The target is a pre-peptidase C-terminal domain-containing protein from Roseobacteraceae, or possibly one domain of it.

Target sequence: MKTLMHFTLALSLALPVTAVAQEVREVHFGAGNFGTMIEGTITGHDYLDYRLGAGAGQQMFVELAVTRSDGFGNVNFNVMPPGAEWEVIYISSNDGNSATVDLPEDGTYTIRVYHLGNDEDAGATSAFTLDLSIQ

Starting minibinder: QTYRLALPPDKNGKPRGQIGAGFTKETVETLKELLSDKNLSEEDVIEKVKERLGDKLSEKDLEDIIEFVRQYFRSQ

Co-folded model of the target and the binder:
């Protein structure tokens, strides 16, 4: 009544887990919508990447608001064009947490949210909203 | 011109500098090509930047690209 089945052990390639708590989130607008409001949190040195598709010649509205922090709430974002490694088209720490950004390319943009200053070193946790739209 | 150059915050959370007011896509792609070549030293990249971009950029923009290259190599 017992059947011994030999299963070939398939070697799964386990992808290494990134040691930094970087997280990537896909942004989806509901049917017929061109915007959304997202809630998120970041801690210490962590950063969050929000990805959304857009077309050349469109504009992105992006506004970040800190809703809670156990530190100073110094949360900022960069807007990165498709395929970026270090290039940016907007830096909130220079130009403010509310922007309309001209989009130069078709493809997937990244909004990278991060701590600056003492909040990063102190391991603070900040909650924020990210108000996004594409026109 | 629509692109700026920034590096991720360093491990201590301090923002690294933003360099340049804005560059073309062509300029940024040339820089990416040069920086991806593992056989090139910092000095090699600077020489090639001057050779390939020197007559396409203002004097200030060229200086900004060279400073970005120096910061990039310090971050590696």
């Amino acid at each position: 009544m017992k059947t011994l089945m030999h299963f070939t052990l398939a070697l799964s390639l386990a992808l290494p887990v990134t040691a930094v708590a970087q997280e990537v989130r896909e942004v989806h607008f509901g049917a017929g919508n061109f915007g959304t409001m997202i809630e998120g949190t970041i801690t210490g040195h962590d950063y969050l990447d929000y990805r959304l598709g857009a077309g050349a010649g469109q504009q992105m509205f992006v506004e970040l608001a800190v809703t809670r922090s156990d530190g100073f709430g110094n949360v900022n974002f960069n807007v990165m064009p498709p395929g970026a490694e270090w290039e940016v088209i907007y830096i909130s720490s220079n130009d403010g947490n509310s922007a309309t950004v001209d989009l130069p390319e078709d493809g997937t943009y990244t909004i990278r949210v991060y701590h600056l200053g003492n909040d990063e070193d102190a391991g603070a946790t900040s909650a924020f909203t990210l108000d996004l739209s594409i026109q | 011109q629509t692109y700026r150059l920034a590096l991720p915050p360093d491990k201590n959370g301090k923002p690294r500098g933003q360099i340049g007011a804005g560059f073309t896509k062509e300029t940024v792609e040339t820089l990416k090509e040069l920086l991806s070549d593992k056989n090139l030293s910092e000095e090699d990249v600077i020489e090639k930047v001057k050779e390939r971009l020197g007559d396409k950029l203002s004097e200030k923009d060229l200086e900004d690209i060279i400073e970005f290259v120096r910061q990039y190599f310090r971050s590696q």

Every structure described here, and every gain, loss or tie in binding, comes from computation rather than measurement.

## Mutant 1: R4H/Y72K

Q: The binder's loop residue Arg4 makes a backbone hydrogen bond with the target's Val88 and a salt bridge with Asp95, while Tyr72 in helix 3 rests on the target's Trp86. What does R4H/Y72K do?

A: Predicted binding is about the same, so the starting design remains the parent. His4 keeps the backbone bond and trades the salt bridge for contact with Val88 and Ile89. Lys72 only grazes Trp86. The new packing may offset the losses, but the paired edits can't be judged separately.

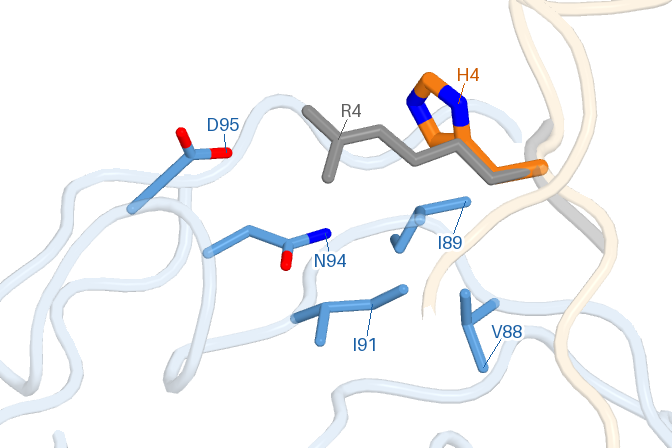
R4H near the target's Val88, Ile89 and Asp95, with the old side chain gray, the new one orange and target residues blue. In every panel, a dashed line is a polar contact in that particular model; the discussion ignores those that don't recur across predictions.

## Mutant 2: D10N/Q18N

Q: In the binder's loop, Asp10 has no lasting hold on the target, while Gln18 lies against Ile91 and hydrogen-bonds to Asn94. How does D10N/Q18N fare?

A: The pair is expected to enhance affinity and becomes the parent. Asn10 brushes the target's His45 and Glu120, and the shorter Asn18 loses its contacts in this model. Removing a negative charge near Glu120 may help, though neither edit is tested alone.

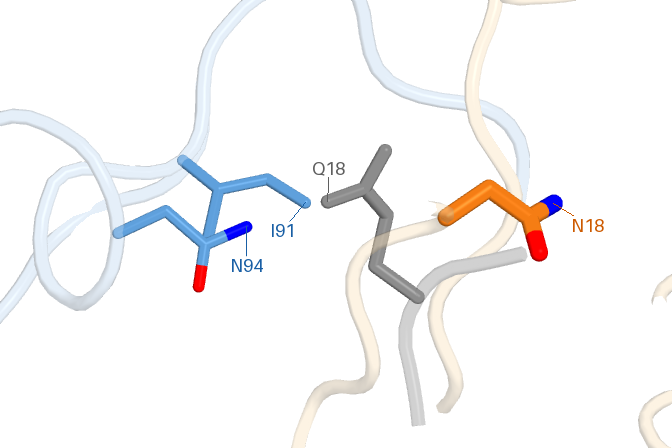
Q18N with the target's Ile91 and Asn94.

## Mutant 3: L5H/F68V

Q: The binder's Leu5, in the loop, lightly touches the target's Trp86 and Val88, and Phe68 in helix 3 presses against Trp86. What follows from L5H/F68V?

A: Predicted binding is far weaker, and the parent stays. The complex can't be modelled reliably, so there are no new contacts to read. A more polar histidine and a smaller valine plausibly spoil the hydrophobic pocket around Trp86, but either could be responsible.

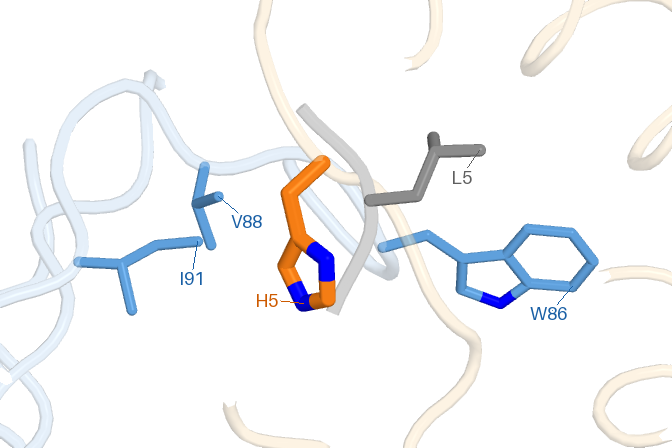
L5H beside the target's Trp86, Val88 and Ile91.

## Mutant 4: P9S/K32I

Q: The binder's loop residue Pro9 sits on the target's Tyr114. Lys32 in helix 1 lies along Trp86, forms a salt bridge with Glu87 and hydrogen-bonds to the Gly83 backbone. What about P9S/K32I?

A: This mutant is predicted to impair binding severely and is dropped. No trustworthy binding arrangement emerges. Serine lacks proline's rigid ring and isoleucine can make neither of lysine's polar bonds, so both edits are suspects.

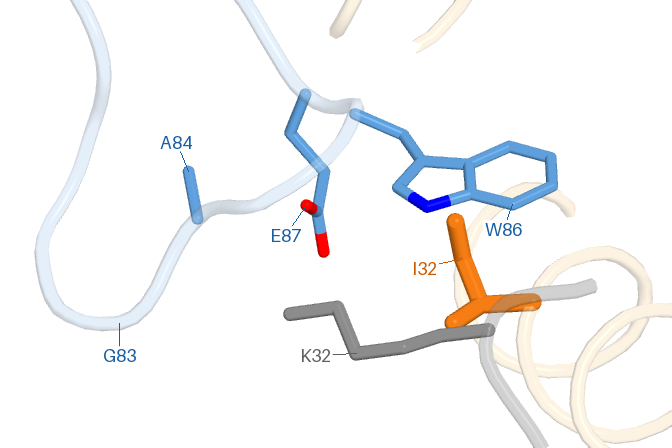
K32I with the target's Gly83, Trp86 and Glu87.

## Mutant 5: R16P/V28I

Q: Arg16 in the binder's loop makes no consistent target contact, and Val28 in helix 1 leans on the target's Glu87. What is the effect of R16P/V28I?

A: Predicted binding is stronger, and both edits are carried forward. Pro16 meets the target's Tyr114 and Ile28 stays against Glu87, although the binder's Lys32 loses its bond to Gly83. Proline may stiffen the loop while offering its ring to the tyrosine, and isoleucine may fill its space better. Their shares of the gain are unknown.

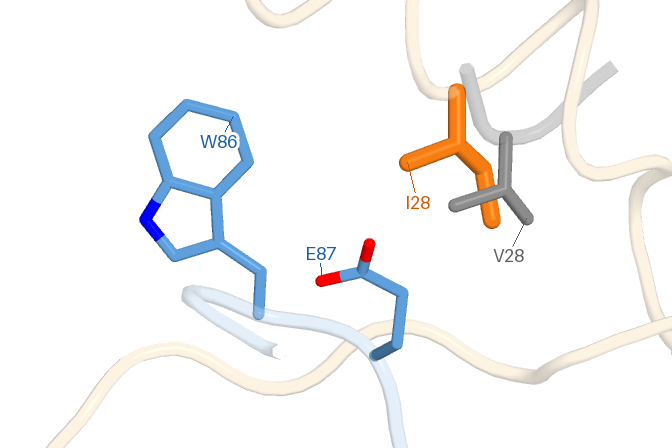
V28I next to the target's Trp86 and Glu87.

## Mutant 6: G13T

Q: The binder's Gly13, in the loop, just skims the target's His45, Glu120 and Asp121. Does G13T make a difference?

A: Affinity is expected to stay about level, and the parent is kept. Thr13 settles on no target residue, while the binder's Lys11 gains contact with His45. The loop seems able to accommodate a side chain here without profiting from it.

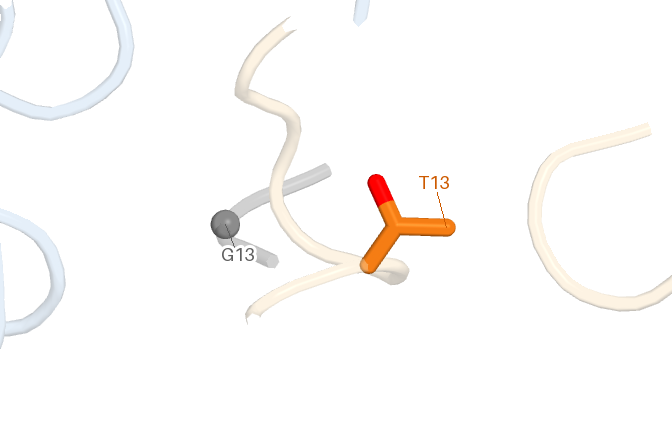
G13T, with the old binder laid onto the new pose and no target residue near enough to draw.

## Mutant 7: Q1S/K11L

Q: Gln1 at the binder's tip rests against the target's Pro104, and Lys11 in the loop grazes His45. How does Q1S/K11L compare with the parent?

A: It is expected to reduce affinity, so it is set aside. Ser1 hardly reaches Pro104, and Leu11 finds no partner. The loss could reflect less packing at the tip, or the removal of a positive charge facing an acidic target.

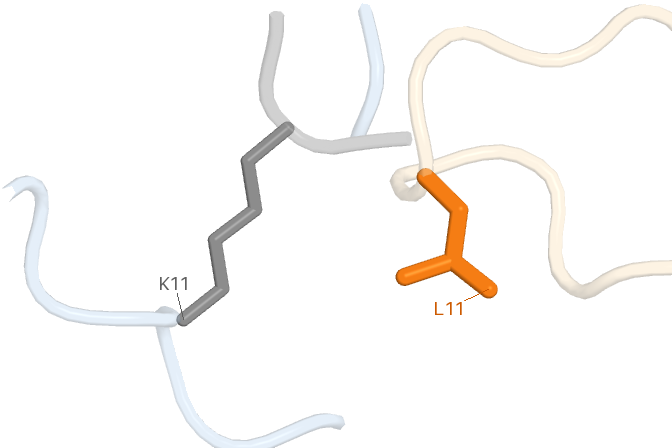
K11L, with the old binder superimposed on the new pose and no target residue close enough to show.

## Mutant 8: L7A

Q: Leu7 in the binder's loop makes only glancing contact with the target's Trp86. What happens with L7A?

A: The edit is predicted to impair binding sharply and is not kept. Ala7 has no regular target contact, and the binder's Tyr3 slips off Glu87. These small changes don't explain so large an effect. Leucine's bulk may support the loop's shape from within the binder.

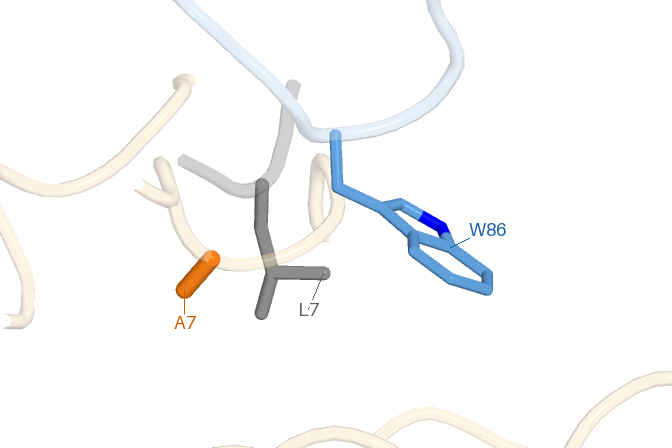
L7A beside the target's Trp86.

## Mutant 9: P9I

Q: In the current parent, the binder's Pro9 nestles against the target's Tyr47 and Tyr114. What does P9I do on its own?

A: Predicted binding is much weaker, and proline stays. Ile9 retains Tyr47 but loses Tyr114. Hydrophobicity alone is evidently insufficient: proline probably both fits the aromatic rings and holds the backbone in a useful bend.

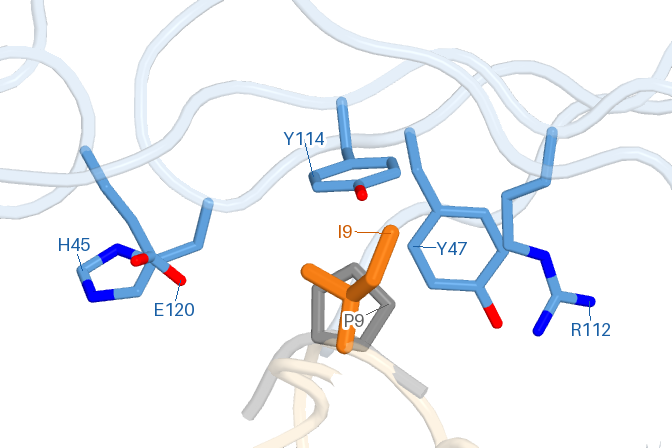
P9I among the target's His45, Tyr47, Arg112 and Tyr114.

## Mutant 10: G20E

Q: Gly20 in the binder's loop forms no persistent contact with the target. Does G20E matter?

A: It is predicted to improve binding, and this mutant becomes the parent. Glu20 forms no persistent contact either, so the interface offers no direct explanation. Replacing a flexible glycine might help the loop hold its bound shape.

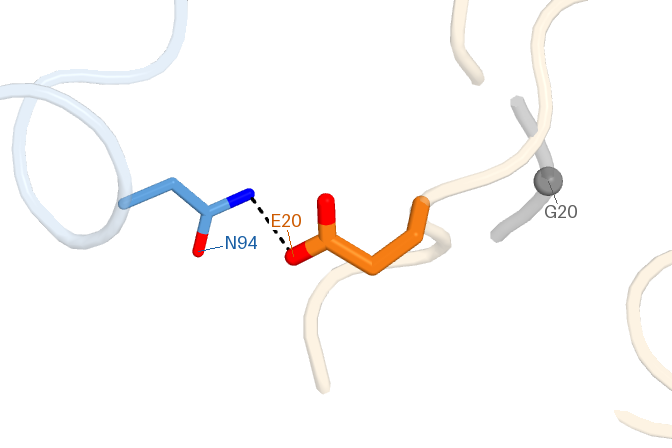
G20E near the target's Asn94.

## Mutant 11: R4N

Q: The binder's Arg4 now lies against the target's Ile91, besides its backbone bond to Val88 and salt bridge to Asp95. What comes of R4N?

A: The edit is expected to reduce affinity, and the parent stands. Asn4 keeps the backbone bond and touches Val88 and Ile91, but the salt bridge is gone. Elsewhere, the binder's Asn18 hydrogen-bonds to Asn78 and Tyr114, and Pro16, which was off Tyr114 in the parent's model, meets it again. These gains apparently don't cover the lost charge pair, though mutant 1 suggests that other changes can.

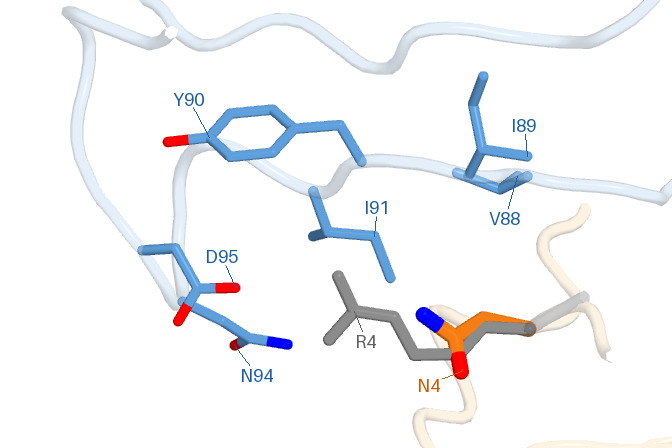
R4N with the target's Val88, Ile91 and Asp95.

## Mutant 12: R52K

Q: Arg52 sits in the binder's helix 2 and doesn't engage the target. What does R52K change?

A: Predicted binding is essentially unchanged, and the edit is not adopted. Lys52 stays clear of the target too. A swap that preserves charge away from the interface has little obvious reason to matter.

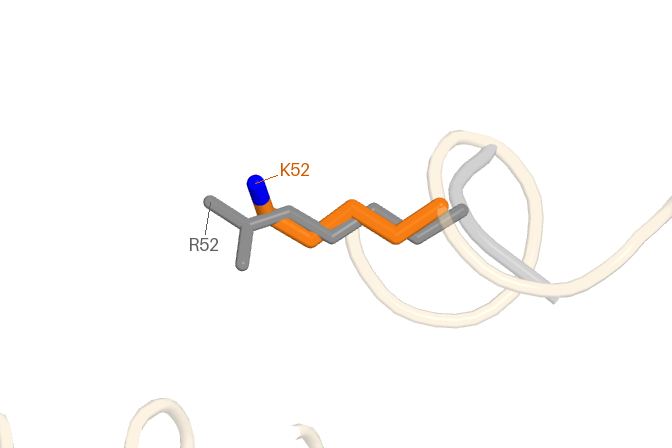
R52K, with no target residue within drawing range.

## Mutant 13: R4N/G17L

Q: The binder's Arg4 engages the target's Val88, Ile91 and Asp95, while its loop residue Gly17 has no stable partner. How does R4N/G17L turn out?

A: Affinity is expected to roughly match that of the parent, which stays. Asn4 again keeps the backbone bond without the salt bridge, and Leu17 gains no partner. The binder's Pro8, Pro9 and Pro16 pick up Arg112, His45 and Tyr114 respectively, while Lys25 loses its salt bridge to Glu105 and Leu31 leaves Trp86. Since R4N alone is predicted to impair binding, G17L appears to compensate, perhaps by reseating the loop.

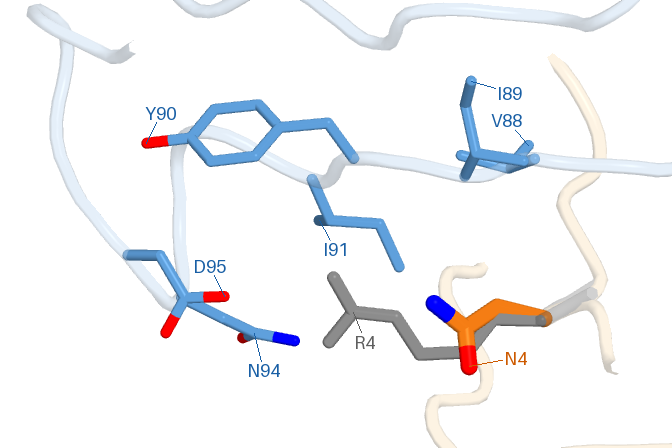
The R4N edit of mutant 13, near the target's Val88, Ile91 and Asp95.

## Mutant 14: R4N/E29K

Q: Glu29 in the binder's helix 1 lies close to the target's similarly charged Glu87, and Arg4 pairs with Asp95. What is the result of R4N/E29K?

A: Predicted binding is weaker, so neither edit is kept. Lys29 removes the repulsion but finds no salt bridge, and Asn4 retains only the backbone bond to Val88. The binder's Pro16 meets Tyr114, while Glu20 touches Asn94 and sits near the negative Asp95. Relieving one repulsion seems insufficient when another appears and Arg4's charge is lost.

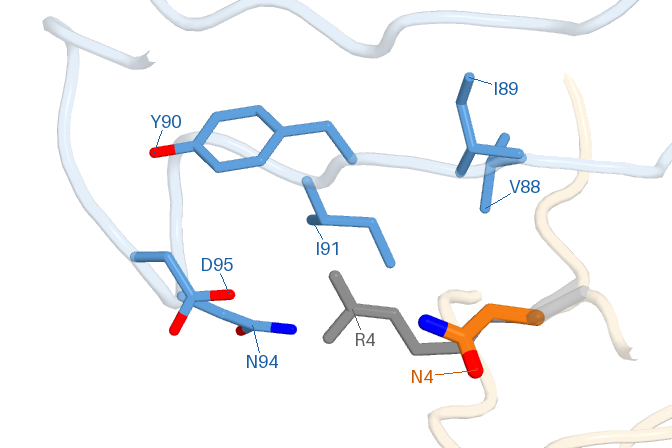
The R4N edit of mutant 14, alongside the target's Val88, Asn94 and Asp95.

## Mutant 15: P9W

Q: The binder's Pro9 rests on the target's Tyr47 and Tyr114. How does the large aromatic side chain of P9W fare there?

A: It is expected to reduce affinity greatly and is discarded. Trp9 touches both tyrosines and also Arg112, but the binder's Pro8 loses Tyr47. With serine (in a pair), isoleucine and tryptophan all faring badly, proline's compact shape and backbone constraint probably matter more than added surface.

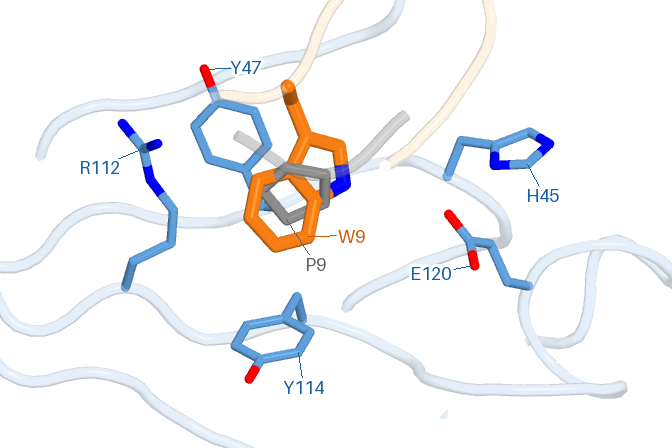
P9W amid the target's Tyr47, Arg112 and Tyr114.

## Mutant 16: R4N/K50R

Q: Lys50 in the binder's helix 2 has no regular contact with the target, whereas Arg4 meets Val88, Ile91 and Asp95. What does R4N/K50R do?

A: The combination is predicted to impair binding, and the parent is retained. Arg50 stays off the target, and Asn4 holds Val88 and Ile91 without the salt bridge. The binder's Asn18 bonds to Asn78, while Glu20 touches Asn94 and approaches Asp95's like charge. The result resembles R4N alone, suggesting that K50R adds little.

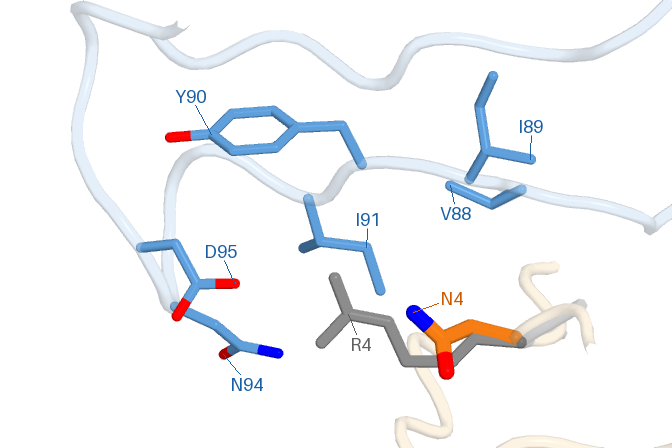
The R4N edit of mutant 16, beside the target's Val88, Ile91 and Asp95.

## What this target wants

The best design is mutant 10, which carries D10N/R16P/Q18N/G20E/V28I. Its predicted binding is far stronger than the starting design's, and its interface is modelled with confidence.

Final sequence: QTYRLALPPNKNGKPPGNIEAGFTKETIETLKELLSDKNLSEEDVIEKVKERLGDKLSEKDLEDIIEFVRQYFRSQ

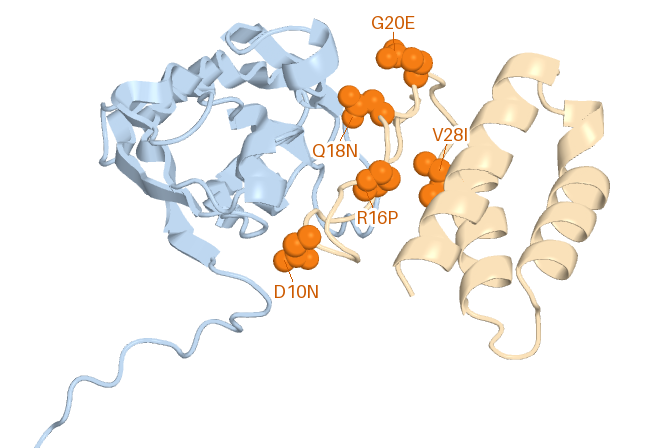
The final complex, with the target pale blue, the binder pale orange and side chains that differ from the start as orange spheres.

The predictions favor a hydrophobic cradle for the target's Trp86, supplied by the binder's Leu5, Leu31, Leu35, Phe68, Tyr72 and the stem of Lys32. Alongside it, the backbone at binder positions 4 and 6 pairs with the target's Val88 and Trp86. The binder's Tyr3 spreads over Pro81, Glu87, Ile89 and Pro104 and hydrogen-bonds to Glu105. Positive side chains meet the target's acids: Arg4 with Asp95, Lys25 with Glu105 and Lys32 with Glu87.

In the binder's loop, the predictions favor proline at position 9, against the target's Tyr47 and Tyr114, and leucine over alanine at position 7. The binder's Pro8 also meets Tyr47, Pro15 covers Leu116 and Glu120, and Asn18 bonds to Asn94 in the final model. Glutamate is preferred to glycine at position 20, while Asn10 with Asn18, and Pro16 with Ile28, are supported only as pairs.

The predictions argue against replacing Pro9, shrinking Leu7, weakening the Trp86 cradle at positions 5 and 68 together, or giving up Arg4's salt bridge without compensation. Extra contacts alone are a poor guide here, since the loop's shape appears to count as much as what it touches.